# A nanobody against a Bacteroidales nucleotidyltransferase domain-containing protein

Target sequence: MNNNHYCKTNTMKPQKNEQFLKQIKDTVTKTDPSAKIYLFGSRARGDAREDSDWDFLILDRHSKIPLEIQRKYRYPLYEIEWETGQVISTVIVSESKWEDPVFQVTPFFENIKKEGIIL

Starting nanobody (VHH): QVKLEESGGGLVQAGGSLRLSCAASGRTSSIHSMGWFRQTPGKERELVAAIHIKYGDTHYADSVKGRFTISRDNAKSTVYLQMNSLKPEDTAVYYCAAILTGSSYAYWGPGTQVTVSS

This is the structural model for those sequences.
């Protein structure tokens, strides 16, 4: 079987989605046990195509989220992208900003409240 | 769909340098990440270096940090792996790989042999 030229990473099926999401949660939790993670976008709505990206919101306990903190979350997730062939997009927001009333009237906040799935 | 083609492999003495190139063609605007993997007979492919196209982040295996540098050519959808201070244990087939947005799998090149003699 010639897999090099036609090799595909496994397409995600319902059972593999559960394992994938568990892997994401475990990885983010290892970076910071207090982090909260939401799946959003088409994967959360249930209208994703097989090749759709995976969108995650990470709530971090620090009031400021400098690039170094963002990289601590993203670098282990890049390894999962390469293992699975899946594109992982992250939005990283401080908990204090998440709780800010001005932020809570944004379309982004409303979409997470409407369709987001906590992991 | 993308096609990846590696070049620059060959035989080099320990302590020497090589530069690998990976040219991407096809739907290159969708490339999310590109990277280099290597494989020796009987072992699993291992990540050597990767670059995230959108964010510009680079990532290296511990065994090559400080010796290898991944870079890209903004104009040509080409990534490079500069390999310095080569060791016999760097001997492997090196594969270029890409992850595209809107795809559920990675694309791979055919590989190029790097042989480091002691």
């Amino acid at each position: 079987m010639n897999n090099n030229h036609y090799c595909k990473t496994n397409t995600m099926k319902p059972q593999k989605n559960e394992q994938f999401l568990k892997q994401i949660k475990d990885t983010v939790t290892k970076t910071d046990p207090s982090a909260k993670i939401y799946l959003f976008g088409s994967r959360a709505r249930g209208d994703a195509r097989e090749d759709s990206d995976w969108d995650f919101l990470i709530l971090d306990r620090h009031s400021k989220i400098p690039l170094e903190i963002q990289r601590k979350y993203r670098y282990p997730l890049y390894e999962i992208e390469w293992e699975t062939g899946q594109v992982i997009s992250t939005v990283i927001v401080s908990e204090s900003k998440w709780e800010d009333p001005v932020f809570q009237v944004t379309p982004f906040f409303e979409n997470i409240k409407k369709e987001g799935i906590i992991l | 769909q993308v096609k990846l083609e590696e070049s620059g492999g060959g035989l080099v003495q320990a302590g020497g340098s090589l530069r690998l190139s990976c040219a991407a063609s096809g739907r290159t605007s969708s490339i999310h990440s590109m990277g280099w993997f290597r494989q020796t007979p009987g072992k699993e492919r291992e990540l050597v270096a990767a670059i995230h196209i959108k964010y510009g982040d680079t990532h290296y295996a511990d065994s090559v940090k400080g010796r290898f540098t991944i870079s890209r050519d903004n104009a040509k959808s080409t990534v490079y792996l500069q390999m310095n201070s080569l060791k016999p244990e760097d001997t492997a087939v090196y594969y270029c790989a890409a992850i595209l947005t809107g795809s559920s799998y990675a694309y791979w090149g055919p590989g190029t042999q790097v042989t480091v003699s002691s």

The site on this nucleotidyltransferase domain-containing protein comprised a helical stretch bearing R71, R74, Y75, Y78, E81 and W82, the following loop and strand from G85 to T90, and a largely acidic loop from R49 to D53. Numbering is sequential along each chain and follows no antibody scheme. All structures and binding effects described here were computed, not measured. Each mutant was built on, and compared with, the best design so far, called the incumbent.

## CDR2, CDR3 and the target helix

H52M changed CDR2 of the starting binder, which had no reliable modelled position on the target. With this mutation, engagement was predicted to be impaired. The mutant could not be placed either, so no contact explained the difference.

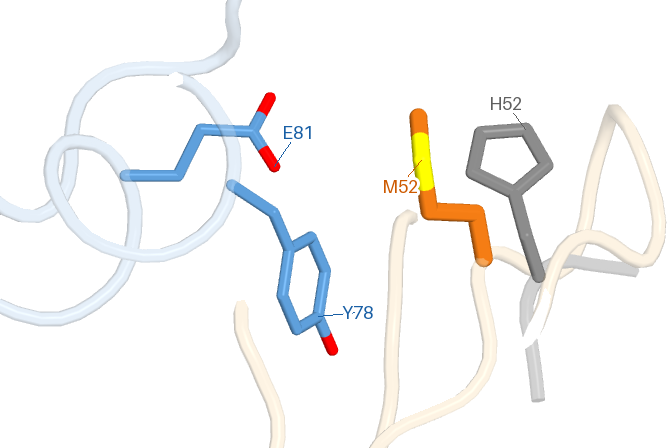
H52M near target Y78 and E81, with the old side chain in gray, the new one in orange and target residues in blue. These views use one predicted model apiece and draw its polar contacts as dashes; some don't hold up in repeat predictions, and the text doesn't count them.

D57E lengthened an acidic CDR2 residue that likewise had no defined contacts. Carrying it, the binder formed a stronger predicted interaction and became the incumbent. E57 made salt bridges with target R71 and R74, hydrogen-bonded to Y78 and lay against Y75. The extra methylene probably brought the carboxylate within reach of the arginines.

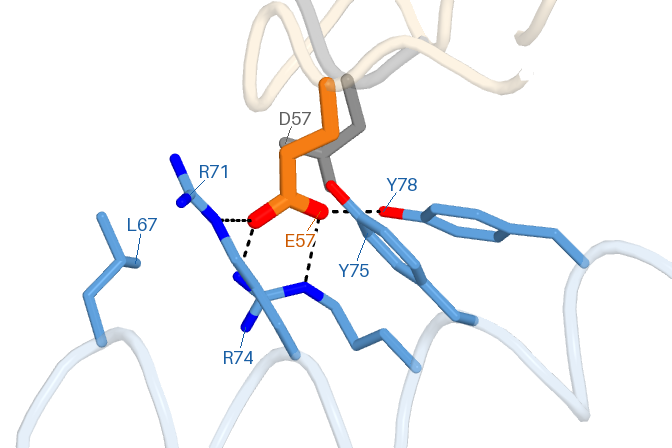
D57E with target L67, R71, R74, Y75 and Y78.

A106S altered a CDR3 residue that grazed target H5 and Y6. It was expected to leave binding about the same and was not retained. S106 made a backbone-to-backbone hydrogen bond with target C7, with no evident benefit.

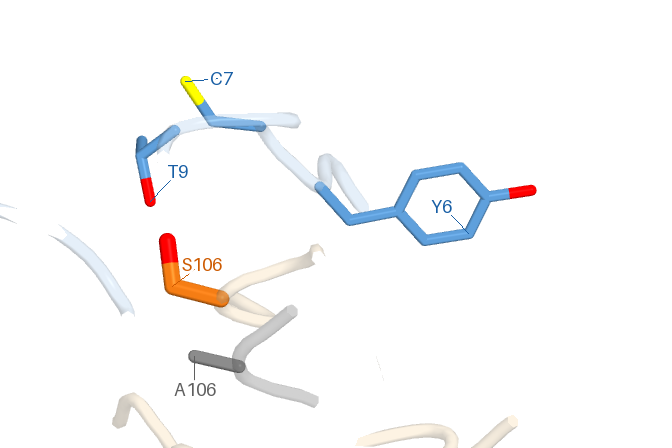
A106S with target Y6, C7 and T9.

Y55G removed a CDR2 ring that rested on target R74. For this variant, predicted affinity declined sharply, and the binding position became uncertain. An aromatic ring can stack against arginine, a contact that glycine cannot supply.

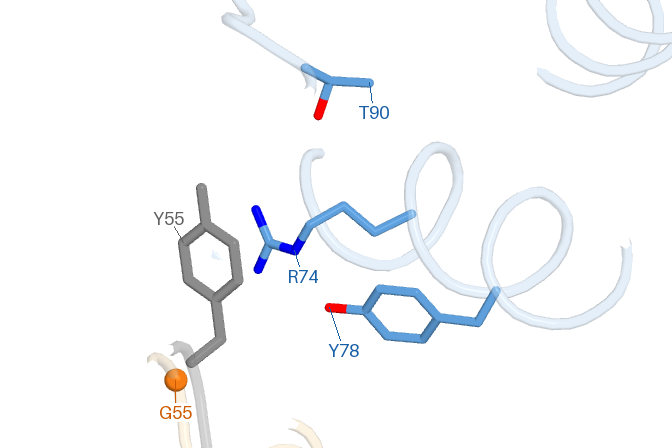
Y55G laid onto the earlier design's pose, with target R74, Y78 and T90.

H52L replaced the histidine that now lay against target Y78. Modelled affinity stood far below the incumbent's, and no dependable complex emerged. Together with H52M, this suggested that a flat ring suited the position better than an aliphatic chain.

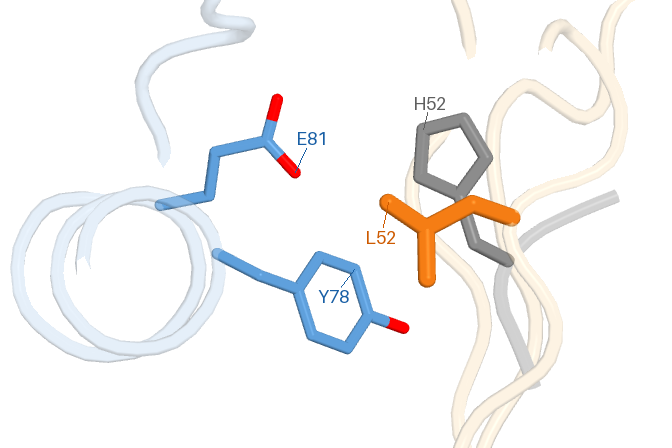
H52L with target Y78 and E81.

Y55E exchanged the ring on target R74 for a carboxylate. Predicted binding deteriorated severely, and the binder could not be placed reliably. Opposite charge was apparently no substitute for the broad surface of tyrosine.

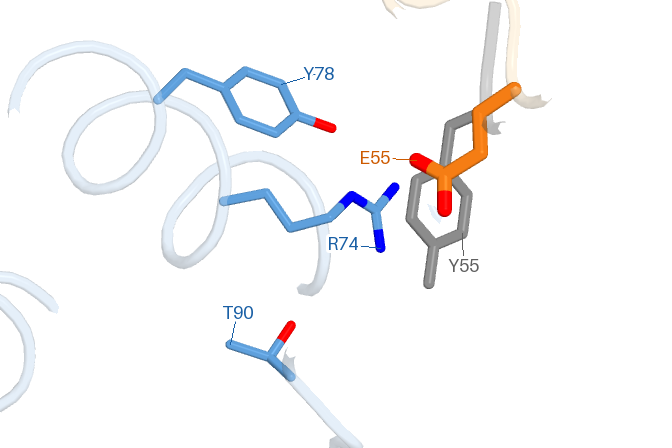
Y55E laid onto the earlier design's pose, with target R74, Y78 and T90.

## CDR3 and the acidic loop

G102Q added a side chain where the binder's backbone hydrogen-bonded to target D53. Engagement was predicted to be preserved, and the incumbent stayed. The bond persisted, consistent with a contact that needed no particular side chain.

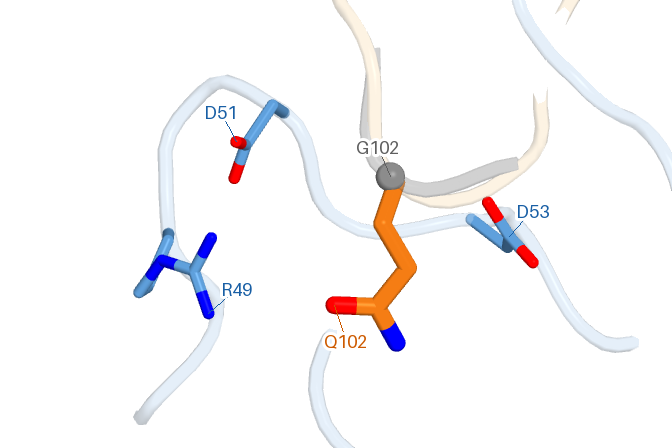
G102Q with target R49, D51 and D53.

S103T added a methyl group to a residue that brushed target D51 and G85. The mutant formed a weaker predicted interaction, with no well-defined position. Branching next to the backbone may have strained the loop, although the slight original contacts left the cause unclear.

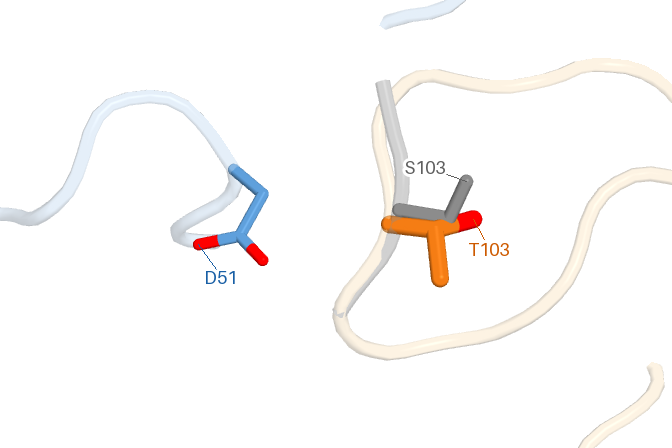
S103T with target D51.

S104Q enlarged a serine that lay against target D51 and hydrogen-bonded through its backbone to N10. It was expected to leave binding much as it was and was not kept. Q104 touched target E50 and D51 and bonded to the E50 backbone, perhaps merely trading one polar contact for another.

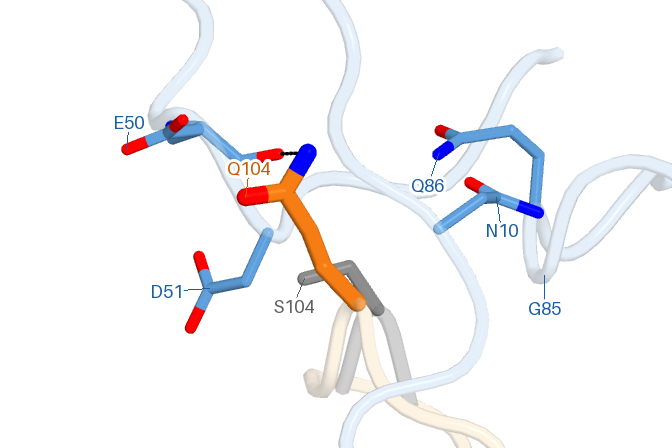
S104Q with target N10, E50, D51, G85 and Q86.

## The surface around target W82

G35K put a long, charged side chain at a CDR1 position that lightly touched target W82. Predicted affinity declined steeply, and the model settled on no clear complex. Lysine probably crowded the space occupied by the indole.

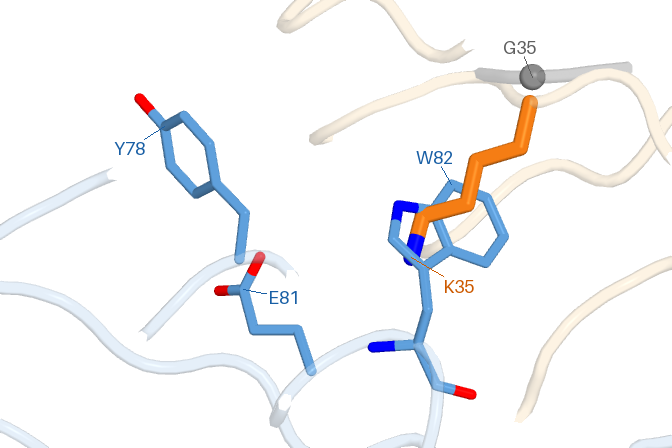
G35K laid onto the earlier design's pose, with target Y78, E81 and W82.

S33M/Y55K/L100F changed binder residues that, respectively, lay against target W82, rested on R74 and grazed V87. Computed affinity stood far below the incumbent's, and the placement was unreliable. Losing Y55 might have sufficed, given the earlier mutants, but the effects could not be separated.

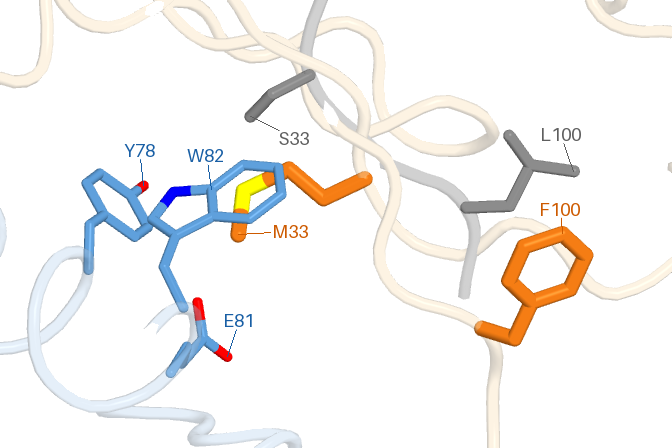
S33M and L100F with target Y78, E81 and W82.

I99L reshaped a CDR3 side chain in contact with target E81 and W82. Modelled binding improved, and this mutant became the incumbent. L99 touched the same residues, so the contacts did not explain the gain; moving the branch outward may have given a closer fit.

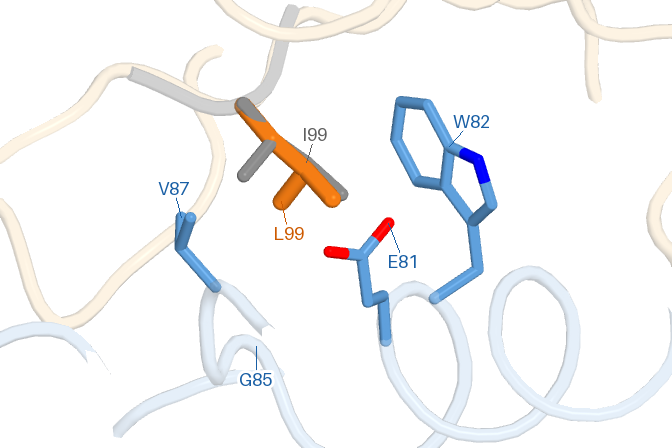
I99L with target E81, W82, G85 and V87.

S33K/Y55E/E57D altered the serine on target W82, the tyrosine on R74, and the glutamate that engaged R74, Y75 and Y78. Engagement was predicted to be greatly impaired, and no credible arrangement was found. The mutant repeated the unfavorable Y55E and reversed D57E, so little could be inferred about S33K.

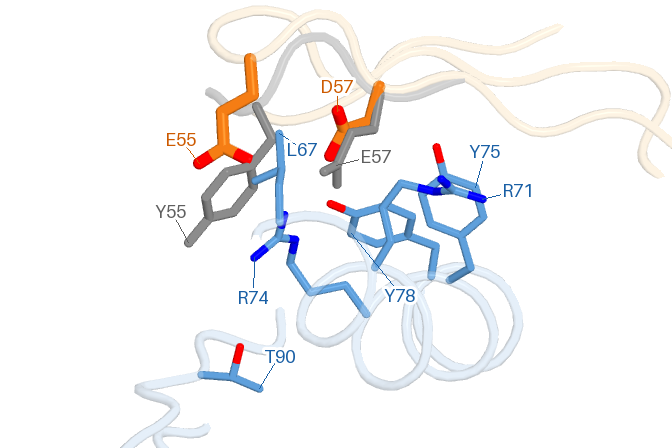
E57D and Y55E laid onto the earlier design's pose, with target L67, R71, R74, Y75, Y78 and T90.

## The target surface from R74 to G85

Y105R replaced a CDR3 tyrosine that only skimmed target G85. Carrying it, the binder formed a stronger predicted interaction, and the mutation was adopted. R105 made a backbone-to-backbone hydrogen bond with G85, while binder W108 lost contact with target Y6. Since the new bond did not involve the side chain, arginine may have acted by repositioning the loop or complementing the acidic surroundings.

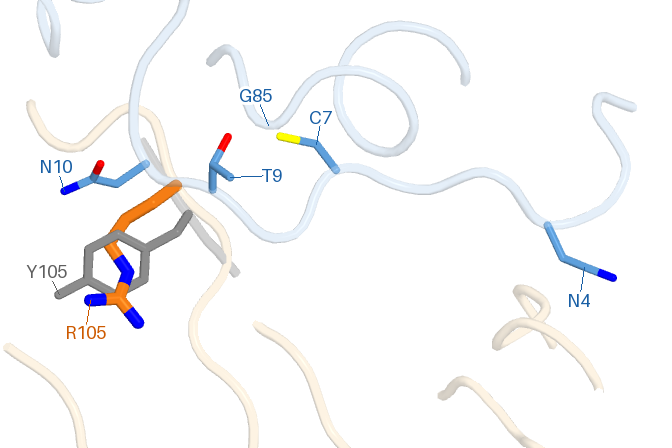
Y105R with target N4, C7, T9, N10 and G85.

Y55E was then tested on this incumbent, where the tyrosine still rested on target R74. It was expected to weaken binding greatly, and the complex was again uncertain. The gains in CDR3 had apparently not made the ring dispensable.

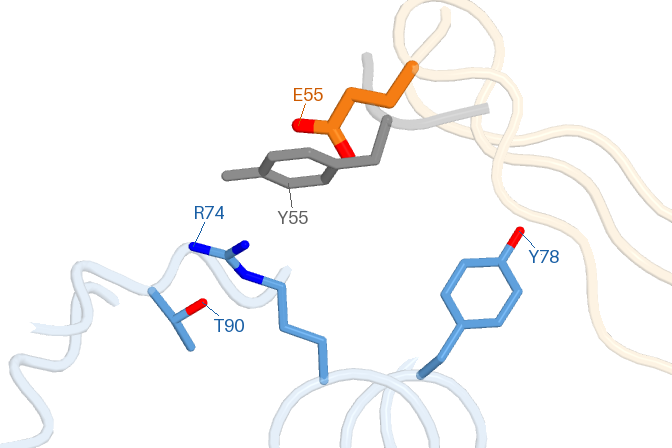
Y55E with target R74, Y78 and T90.

H59W enlarged a CDR2 ring that lay against target E79. For this variant, predicted affinity improved, making it the incumbent. W59 kept that contact and added a hydrogen bond to E79, while target W82 gained contact with binder L47 and lost it with S33. The larger ring may have helped both directly and by shifting how the binder sat.

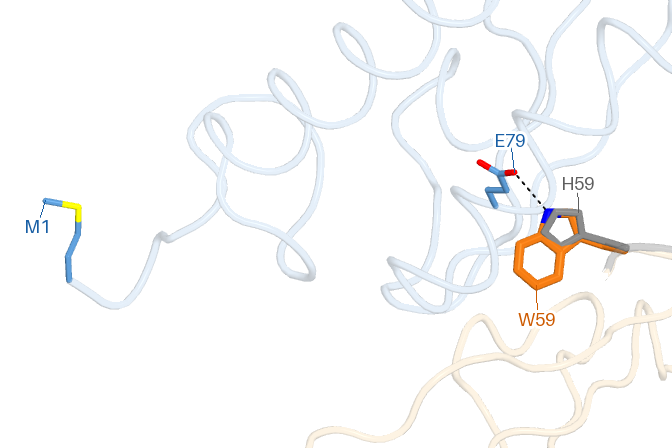
H59W with target M1 and E79.

M34V/H52Y/A106K changed a methionine that grazed target W82, the histidine against Y78, and an alanine without a consistent target contact. Predicted affinity stood above the incumbent's, and all three mutations were kept. V34 still only grazed W82. Y52 maintained the Y78 contact and hydrogen-bonded to W82, while K106 bonded to the W82 backbone. Binder W59 gained contact with target Y75 but lost its bond to E79; binder A50 no longer lay against W82, nor E57 against Y78. The new hydrogen bonds plausibly contributed, and tyrosine fitted the inferred preference for a ring at 52, but no mutation could be credited alone.

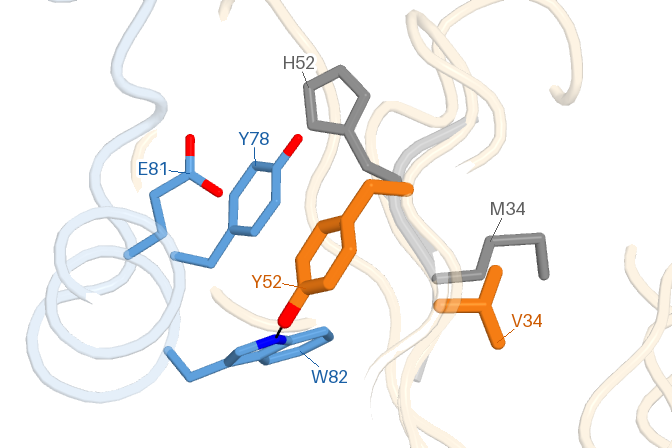
H52Y and M34V with target Y78, E81 and W82.

## The assembled interface

The best design overall carried M34V/H52Y/D57E/H59W/I99L/Y105R/A106K. Its predicted binding was far better than that of the starting nanobody, and its interface was modelled with confidence.

Final sequence: QVKLEESGGGLVQAGGSLRLSCAASGRTSSIHSVGWFRQTPGKERELVAAIYIKYGETWYADSVKGRFTISRDNAKSTVYLQMNSLKPEDTAVYYCAALLTGSSRKYWGPGTQVTVSS

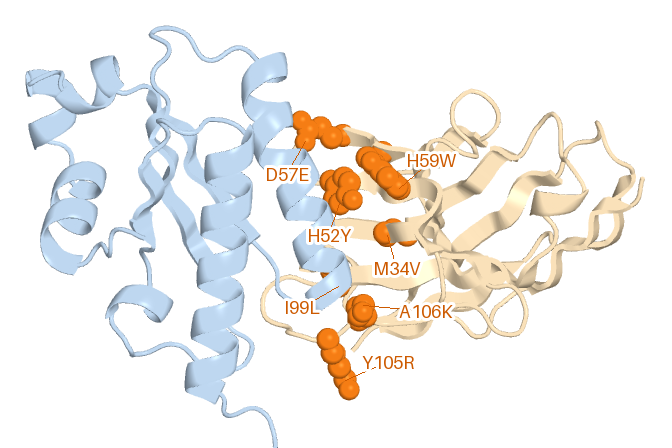
The final complex, with the target in pale blue, the binder in pale orange and side chains differing from the start as orange spheres.

Along the target helix, the predictions favored a CDR2 combining one well-placed acid with aromatic rings. Glutamate at binder position 57 reached target R71, R74 and Y78, while Y52, Y55 and W59 lay against Y78, R74 and Y75, respectively.

Target W82 favored a nonpolar surround, supplied by binder framework residues F37 and L47 and by CDR3 residues A97 and L99, with hydrogen bonds from Y52 and K106. Binder H32 hydrogen-bonded to neighboring target E81. At the target's acidic loop, binder G102 and S103 bonded through their backbones to R49, D51 and D53, and glutamine was tolerated at 102 or 104. Arginine was favored over tyrosine at 105, although it was not among the final interface's main contacts.

The predictions argued against losing the ring at binder position 55, placing an aliphatic chain at 52, shortening E57 to aspartate, introducing threonine at 103, or filling the space at G35 with lysine.